# Binding a greasy strand face with a basic rim: a two-helix minibinder on an MmcQ/YjbR protein

The awkward thing about this site is that it asks for two kinds of chemistry at once. The target, an MmcQ/YjbR family DNA-binding protein from Xanthomonadales, offers a strand surface rich in aromatic and aliphatic side chains. Around it sit lysines, arginines and a pair of neighboring histidines. A binder has to cover the greasy part without leaving the polar and charged groups unsatisfied.

Everything here about structure and binding comes from computed predictions; none of it has been measured.

Target sequence: MIRTHALSLDAVTEEPHHTYSSFRVRGKIFVTIPPEETHLHVFVGEEDREQALALYAAFVEKLFWGSKVLGLRVDLAKATPAVIKALVDKAYDTRVRKDAGPKRMRTPR

Starting binder: SIPELERIIRTLERIMRDLHFMIIYLQNNVDDEEGDRMIGELERELNRVFREYQREKRIYDREKRQQ

Backbone model:
């Protein structure tokens, strides 16, 4: 289900990345699956991350790398297909926005 | 020994995981030619570590079958 949905998105490829499966849009990773295939890693922005943690606390947690939060870690046994698709879409949209036009990280105001 | 192989494999897995996340961090937070070059270097290092992991894993699996 995840592979079918991710691959239905424009310009997406699935490629191995050592022991992980990776989904990439225009060569950039937006979703990975660790080798156990029990969890999904999705790389979304901070606002989307906080929203998902509030809405889906039972099966979504922060993906840590040391003290850094890289994205979300999703329990595939508990998450519904609809939520998985929504998070994959958000990660895809996040990656596409970054690629479409490099803007400064903050808005000038 | 099997315990030593397990320790080696755990170490290689940790190194691969750190390289994997470092690449993703750079991809998502640095968008220039220097960042792309650094990612390329890290990908090459990850490939090298992965090949070593595969070698140790093959030895470990063979040792377990003979046990």
């Amino acid at each position: 289900m995840i592979r079918t949905h991710a691959l239905s998105l424009d310009a997406v490829t699935e490629e191995p990345h050592h022991t992980y499966s990776s989904f990439r849009v225009r060569g950039k990773i937006f979703v990975t699956i660790p080798p156990e295939e029990t969890h999904l890693h999705v790389f979304v922005g901070e606002e989307d991350r906080e929203q998902a943690l509030a809405l889906y606390a039972a099966f979504v947690e922060k993906l840590f790398w040391g003290s850094k939060v890289l994205g979300l870690r999703v329990d595939l046994a508990k998450a519904t297909p609809a939520v998985i698709k929504a998070l994959v879409d958000k990660a895809y949209d996040t990656r596409v926005r970054k690629d479409a036009g490099p803007k400064r990280m903050r808005t000038p105001r | 020994s099997i315990p030593e192989l397990e320790r080696i494999i755990r170490t290689l897995e940790r190194i691969m995981r750190d390289l994997h996340f470092m690449i993703i961090y750079l991809q998502n937070n640095v968008d220039d030619e220097e960042g792309d070059r650094m990612i390329g270097e890290l990908e090459r290092e990850l490939n090298r570590v992965f090949r070593e992991y595969q070698r140790e894993k093959r030895i470990y699996d063979r040792e377990k079958r003979q046990q």

The binder is a helical hairpin. In the starting model, helix 1 covers the target's Phe43, Leu63, Trp65 and Leu70, while helix 2 runs past the target's His17, His18 and Thr19. Each variant below is built on the best design so far.

## Helix 1 over the Trp65 surface

Start with Asp18Trp. Asp18 is on helix 1 and hydrogen-bonds to the target's Trp65. Compared with the starting design, this mutation is predicted to preserve affinity for the target, so Asp18 stays. Trp18 lies against Trp65 instead; stacking of greasy aromatic surface probably makes up for the lost hydrogen bond.

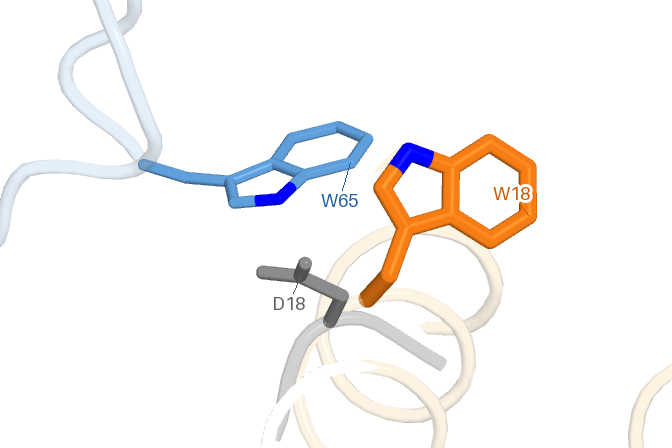
Asp18Trp in close-up, with the old side chain gray, the new one orange and the target's Trp65 blue. Here and below, any dashes link polar atoms that lie close in one sampled model; only those that persist from model to model count as bonds in the text.

The next variant is His20Ile/Phe21Leu/Ile23Met/Tyr25Trp, all on helix 1. His20 hydrogen-bonds to target His17 and also touches Tyr20; Phe21 sits among His41, Leu63, Trp65 and Leu70; Ile23 grazes His17; Tyr25 covers Trp65, Lys68 and Leu70. Relative to the best design so far, the four mutations are predicted to weaken the association with the target, and they are dropped. The model finds no reliable placement for the variant, so there are no new contacts to interpret. One possible factor is that isoleucine cannot replace His20's hydrogen bond, but the four changes can't be separated.

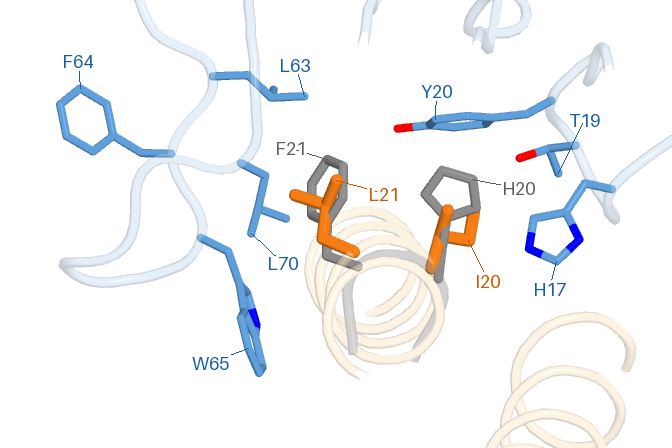
Phe21Leu and His20Ile, shown with target residues His17, Thr19, Tyr20, Leu63, Phe64, Trp65 and Leu70.

Phe21Gln tests the center of that surface alone. Phe21 has the same four target neighbors as before. With this mutation, the binder is predicted to hold the target less firmly, and Phe21 is retained. Again the binding pose is uncertain. The likely reason is polarity: glutamine's amide is a poor match for a mostly hydrophobic pocket.

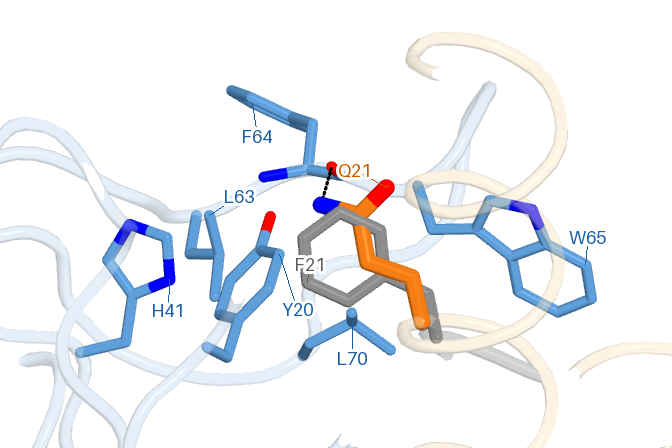
Phe21Gln, shown with target residues Tyr20, His41, Leu63, Phe64, Trp65 and Leu70.

Met22His is another single mutation, one position along. Met22 rests on the target's Trp65. Compared with the best design so far, it is predicted to enhance affinity for the target, so His22 is carried forward. His22 still rests on Trp65, and the binder's Met16 now reaches Thr19. An aromatic ring may simply suit Trp65 better than a flexible thioether, though the contact lists differ too little to prove it.

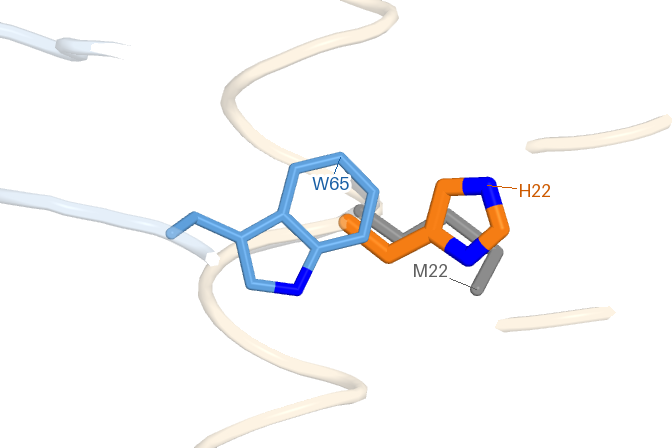
Met22His, shown with the target's Trp65.

## From helix 1 across the loop

Met16Ile/Ile24Lys/Asp32Phe/Asp36Ile spans helix 1, the loop and the start of helix 2. Met16 touches the target's Thr19, and Ile24 sits on Ile29 and Phe43. Asp32 and Asp36 have no steady target contact in this design. Relative to the best design so far, this set is predicted to weaken the association with the target by a large margin, and none of it is kept. No dependable pose emerges. Placing a charged lysine where Ile24 met two hydrophobic residues is a plausible contributor, but the blame can't be assigned.

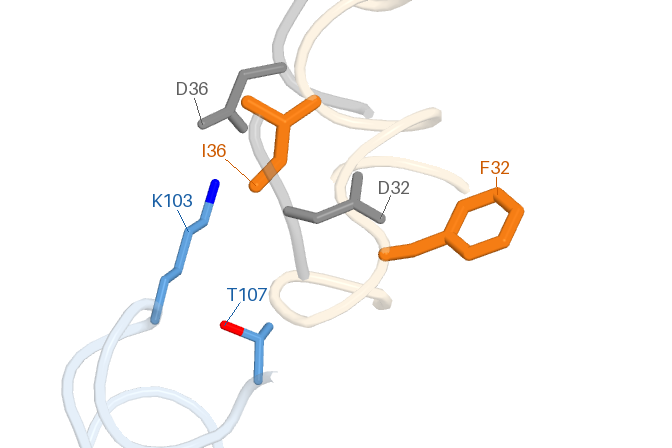
Asp32Phe and Asp36Ile, with the variant laid onto the earlier design's pose, near the target's Lys103 and Thr107.

## Helix 2 beside His17 and His18

Leu46Phe/Asn47Ser moves to helix 2, where Leu46 lies against the target's His18 and Asn47 hydrogen-bonds to it. With both mutations, the binder is predicted to hold the target less firmly, so Leu46 and Asn47 remain. Phe46 still covers His18, but Ser47 makes no steady contact, and Met16 and Phe50 both lose Thr19. The shorter serine giving up the hydrogen bond may be part of the problem.

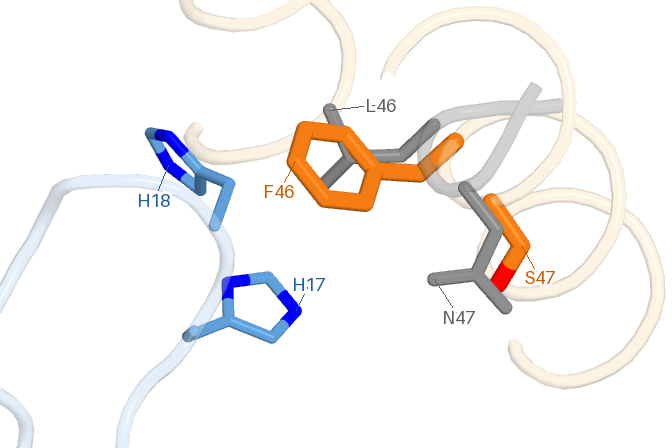
Leu46Phe and Asn47Ser, shown with the target's His17 and His18.

His20Phe/Asp31Asn/Leu46Phe/Asn47Gln revisits this area from both helices. His20 hydrogen-bonds to target His17 and touches Tyr20 and Thr32; Asp31, in the loop, leans on Lys103; Leu46 and Asn47 contact His18 as before. Compared with the best design so far, the combination is predicted to reduce affinity for the target, and it is discarded. Phe20 covers the old neighbors plus Ile29 but cannot hydrogen-bond to His17. Phe46 makes only marginal contact with the histidines, Gln47 has none that lasts, and Asn31 just grazes Arg104. Lost polar contacts are a reasonable suspect, without singling out one mutation.

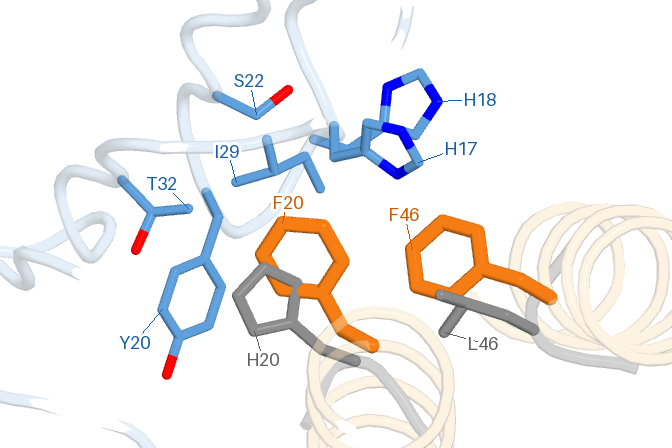
His20Phe and Leu46Phe, shown with target residues His17, His18, Tyr20, Ser22, Ile29 and Thr32.

## Helix 1 from Phe21 to position 28

Phe21Tyr/Gln27Ala pairs a small change with a drastic one. Phe21 keeps its four hydrophobic-site neighbors. Gln27 touches the target's Lys28 and Ile29, hydrogen-bonds through its side chain to the backbone of Ile29, and uses its own backbone to hydrogen-bond to Arg95. Relative to the best design so far, the pair is predicted to weaken the association with the target, so neither is adopted. Tyr21 reproduces all of Phe21's contacts, whereas Ala27 is reduced to slight contact with Lys28 and Arg95. Alanine has no side-chain amide to hydrogen-bond with, which may explain much of the loss.

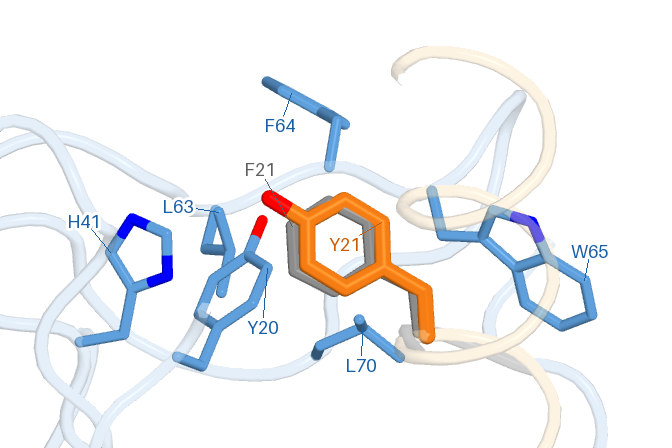
Phe21Tyr, shown with target residues Tyr20, His41, Leu63, Phe64, Trp65 and Leu70.

Leu19Lys/Asn28His/Asn47Asp/Ile59Glu comes next. Leu19 and Ile59 have no steady target contact. Asn28 hydrogen-bonds to the target's Arg95 and, through its backbone, to Lys98; Asn47 hydrogen-bonds to His18. With these four mutations, the binder is predicted to hold the target more firmly, and all four are carried forward. His28 gives up Arg95 but covers Phe43 and Lys98 and keeps the backbone hydrogen bond. Asp47 only skims His18, and Lys19 and Glu59 still touch nothing steadily. The new aromatic contact at position 28 is a candidate reason, not an isolated one.

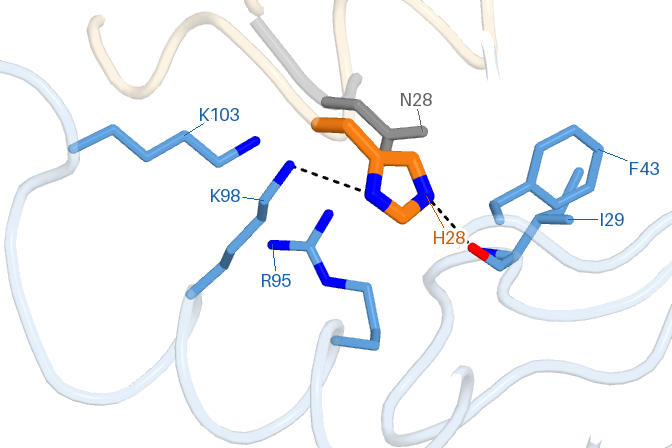
Asn28His, shown with target residues Ile29, Phe43, Arg95, Lys98 and Lys103.

His28Gln/Asp32Ile then changes position 28 again. His28 has the Phe43 and Lys98 contacts just described; Asp32 has no steady target partner. Compared with the best design so far, this is predicted to reduce affinity for the target, so His28 and Asp32 stay. Gln28 hydrogen-bonds to the backbone of Leu70 and retains the backbone link to Lys98, but no longer covers Phe43. Ile32 remains without contact, while Asp36 gains a salt bridge with Lys28. Losing the aromatic ring over Phe43 may outweigh the new polar contacts.

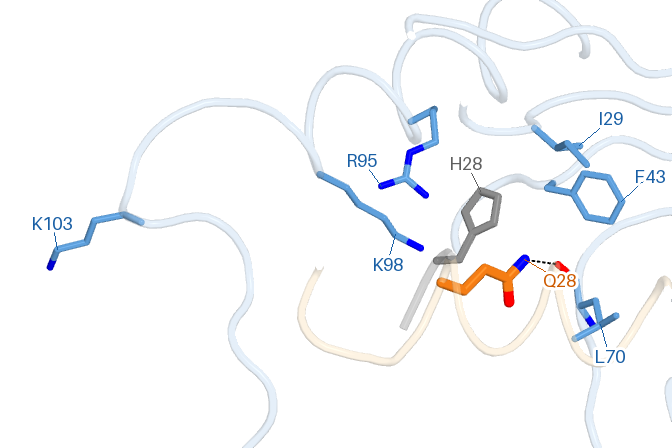
His28Gln, shown with target residues Ile29, Phe43, Leu70, Arg95, Lys98 and Lys103.

## Helix 2, from its far end back to His18

Arg65Ala sits near the end of helix 2, where Arg65 has no steady target contact. Relative to the best design so far, it is predicted not to alter the association with the target, and Arg65 is left in place. Ala65 makes no contact either, which fits a position outside the interface.

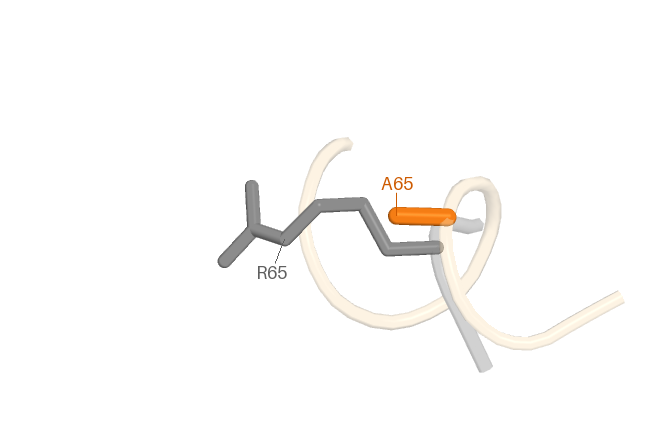
Arg65Ala, with no target residue close enough to be drawn.

Leu46Asn/Glu63Ala combines a contact position with a remote one: Leu46 lies against the target's His18, and Glu63 touches nothing steadily. With the pair, the binder is predicted to hold the target more firmly, and both mutations are carried forward. Asn46 still covers His18 and now hydrogen-bonds to it, while Ala63 stays clear of the target. Matching a polar histidine with a polar amide is the likeliest benefit, although Glu63Ala has not been tested separately.

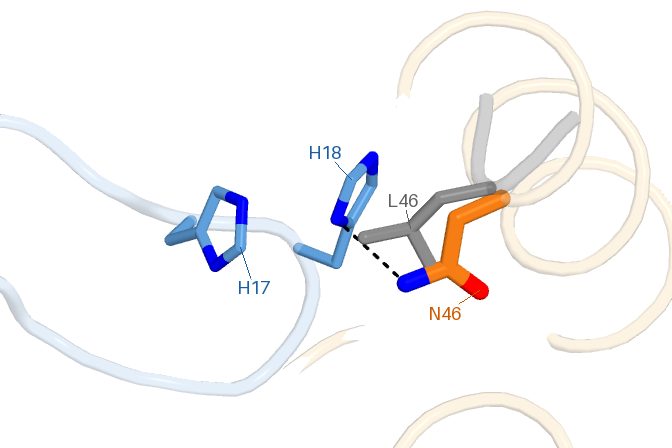
Leu46Asn, shown with the target's His17 and His18.

## The basic rim near Lys28, Arg95 and Lys98

Gln27Asp/His28Trp/Glu33Arg/Phe50Thr bears mostly on the rim. Gln27 contacts Lys28, Ile29 and Arg95 of the target; His28 contacts Phe43 and Lys98; Glu33 brushes Arg106; Phe50 rests on His18 and Thr19. Compared with the best design so far, the set is predicted to reduce affinity for the target, and it is rejected. Asp27 forms salt bridges with Lys28 and Arg95 but loses Ile29. Trp28 spreads over Phe43, Thr94, Arg95 and Lys98, Arg33 loses its contact, and Thr50 barely reaches its old partners. The smaller Thr50 covering less surface is one likely cost among several.

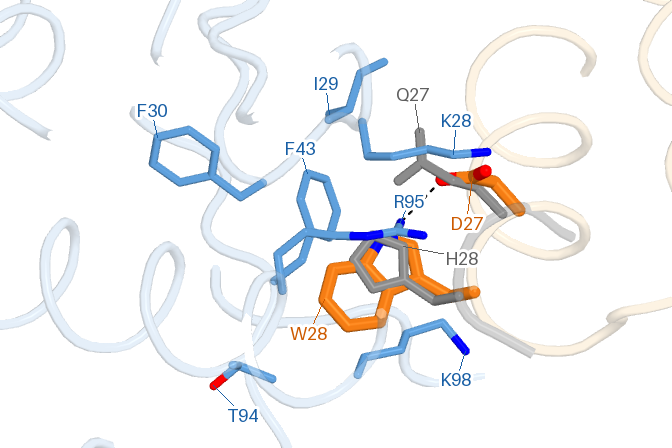
His28Trp and Gln27Asp, shown with target residues Lys28, Ile29, Phe30, Phe43, Thr94, Arg95 and Lys98.

## Helix 2 and loop contacts, with helix 1 alongside

Asp47His is a single mutation at a residue that now hydrogen-bonds to the target's His18. Relative to the best design so far, it is predicted to weaken the association with the target greatly, so Asp47 stays. His47 has only marginal contact with His18. Replacing an acidic partner with a second histidine probably removes a favorable polar match, though that seems a modest change for so large a drop.

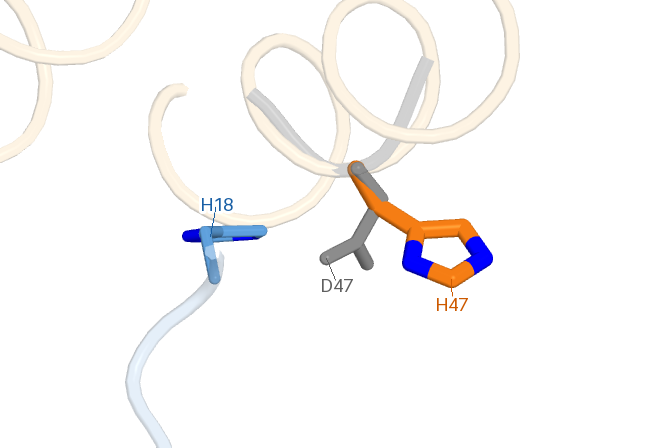
Asp47His, shown with the target's His18.

In Arg17Tyr/Asp32Gly/Asp36Asn/Glu43Ile, Arg17 grazes the target's Tyr20, Asp32 is free, Asp36 forms a salt bridge with Arg106, and Glu43 hydrogen-bonds to His17. With this set, the binder is predicted to hold the target far less firmly, and the old residues remain. Tyr17 lightly touches Tyr20 and Phe64; the other three new residues make no steady contact. Neutralizing Asp36 and Glu43 likely hurts beside a basic arginine and a histidine, in shares that can't be divided.

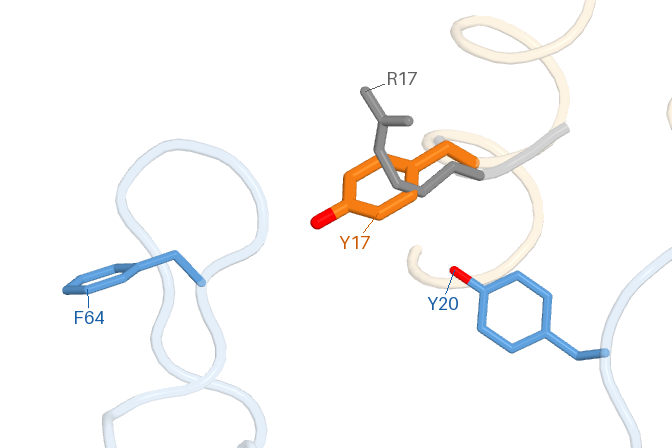
Arg17Tyr, shown with the target's Tyr20 and Phe64.

His20Met/His22Leu/Tyr25Arg/His28Glu returns to helix 1. His20 binds His17 and touches Tyr20 and Thr32; His22 rests on Trp65; Tyr25 covers Trp65, Lys68 and Leu70; His28 meets Phe43 and Lys98. Compared with the best design so far, the four are predicted to reduce affinity for the target severely, and none is kept. Met20 and Leu22 retain the packing but not the His17 hydrogen bond. Glu28 gains a salt bridge with Lys98 and loses Phe43. Arg25 keeps its neighbors yet brings positive charge close to Lys68, a probable source of repulsion.

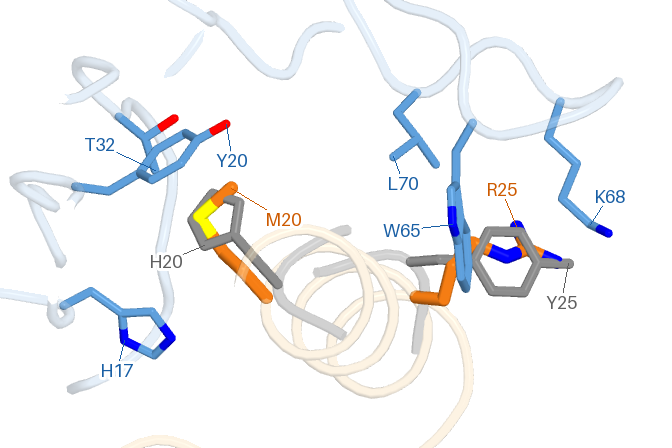
His20Met and Tyr25Arg, shown with target residues His17, Tyr20, Thr32, Trp65, Lys68 and Leu70.

Met16Glu/Asp31Gln/Glu33Gln/Asn46Tyr follows. Met16 touches the target's Thr19, Asp31 grazes Arg104 and Arg106, Glu33 grazes Arg106, and Asn46 hydrogen-bonds to His18. Relative to the best design so far, the set is predicted to weaken the association with the target by a wide margin, and it is abandoned. Glu16 only skims His18, and the other three new side chains have no steady contact. Asp36 does gain a salt bridge with Lys28, but Phe50 and Tyr53 lose Thr19. The bulkier Tyr46 may fit poorly beside His18.

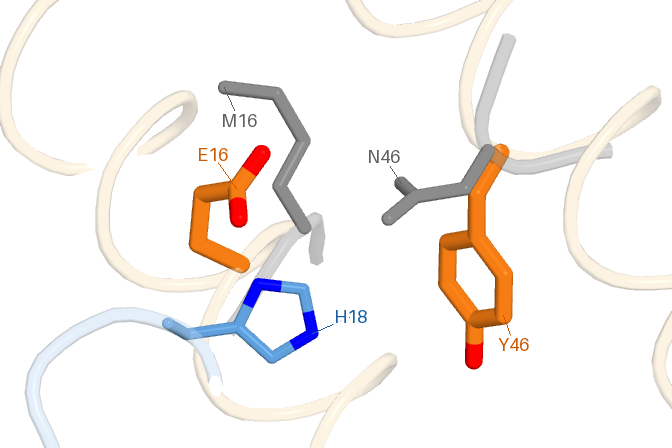
Asn46Tyr and Met16Glu near the target's His18, with the old binder laid onto the new pose.

Asp31Pro/Arg65Ala pairs the loop residue that grazes Arg104 and Arg106 with the contact-free Arg65. With both mutations, the binder is predicted to hold the target just as firmly, and neither is adopted. Pro31 loses the marginal contacts, while Asp32 gains a salt bridge with Lys28. That new charge pairing may offset the loss.

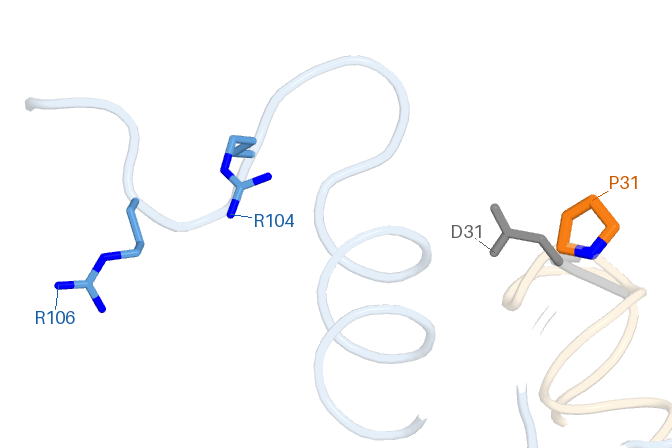
Asp31Pro, shown with the target's Arg104 and Arg106.

The overall best is therefore the design carrying Leu19Lys, Met22His, Asn28His, Leu46Asn, Asn47Asp, Ile59Glu and Glu63Ala, predicted to bind far better than the starting design.

Final binder: SIPELERIIRTLERIMRDKHFHIIYLQHNVDDEEGDRMIGELERENDRVFREYQREKREYDRAKRQQ

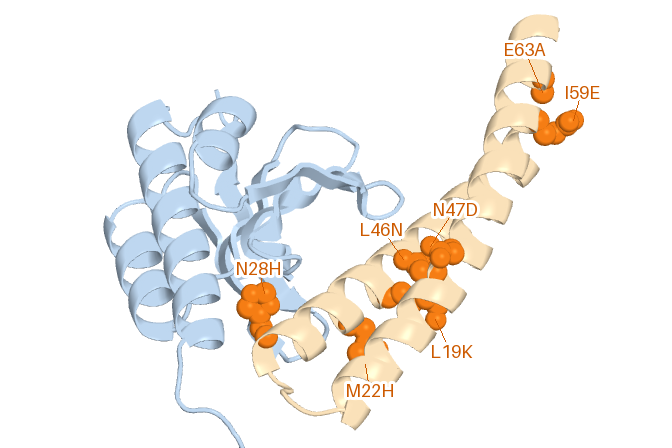
The whole final complex, with the target pale blue, the binder pale orange and the side chains that differ from the start as orange spheres.

## What this target wants from a binder

The predictions favor an aromatic, hydrophobic center on helix 1. Phe21 belongs among His41, Leu63, Trp65 and Leu70, and the single change to glutamine argues against polarity there. His22 over Trp65 is the clearest gain, since it was tested alone. Tyr25 and Ile24 complete this surface; variants placing a positive charge at either position do poorly, but always alongside other changes.

Around that center, the site appears to want polar groups that fit. His20 and Glu43 both hydrogen-bond to His17, Gln27 bridges Ile29 and Arg95, and His28 combines an aromatic ring over Phe43 with a backbone hydrogen bond to Lys98. Every replacement tried at these positions in the improved designs lowers predicted affinity, though never in isolation.

On helix 2, small polar or acidic side chains suit His18: Asn46 and Asp47 in the final design. Asp47 has the firmer support, because changing it alone to histidine is very costly. Bulky aromatics at position 46 are best avoided, with the caveat that they were tested only in combinations. Asp36 is worth keeping acidic near Arg106 and Lys28, and Met16 and Phe50 are worth keeping for Thr19, with the same caveat.

Position 65 looks free to vary, and Asp18 tolerates tryptophan. Extra contacts alone are a poor guide: several variants gain a salt bridge or broader packing and are still predicted to bind less well.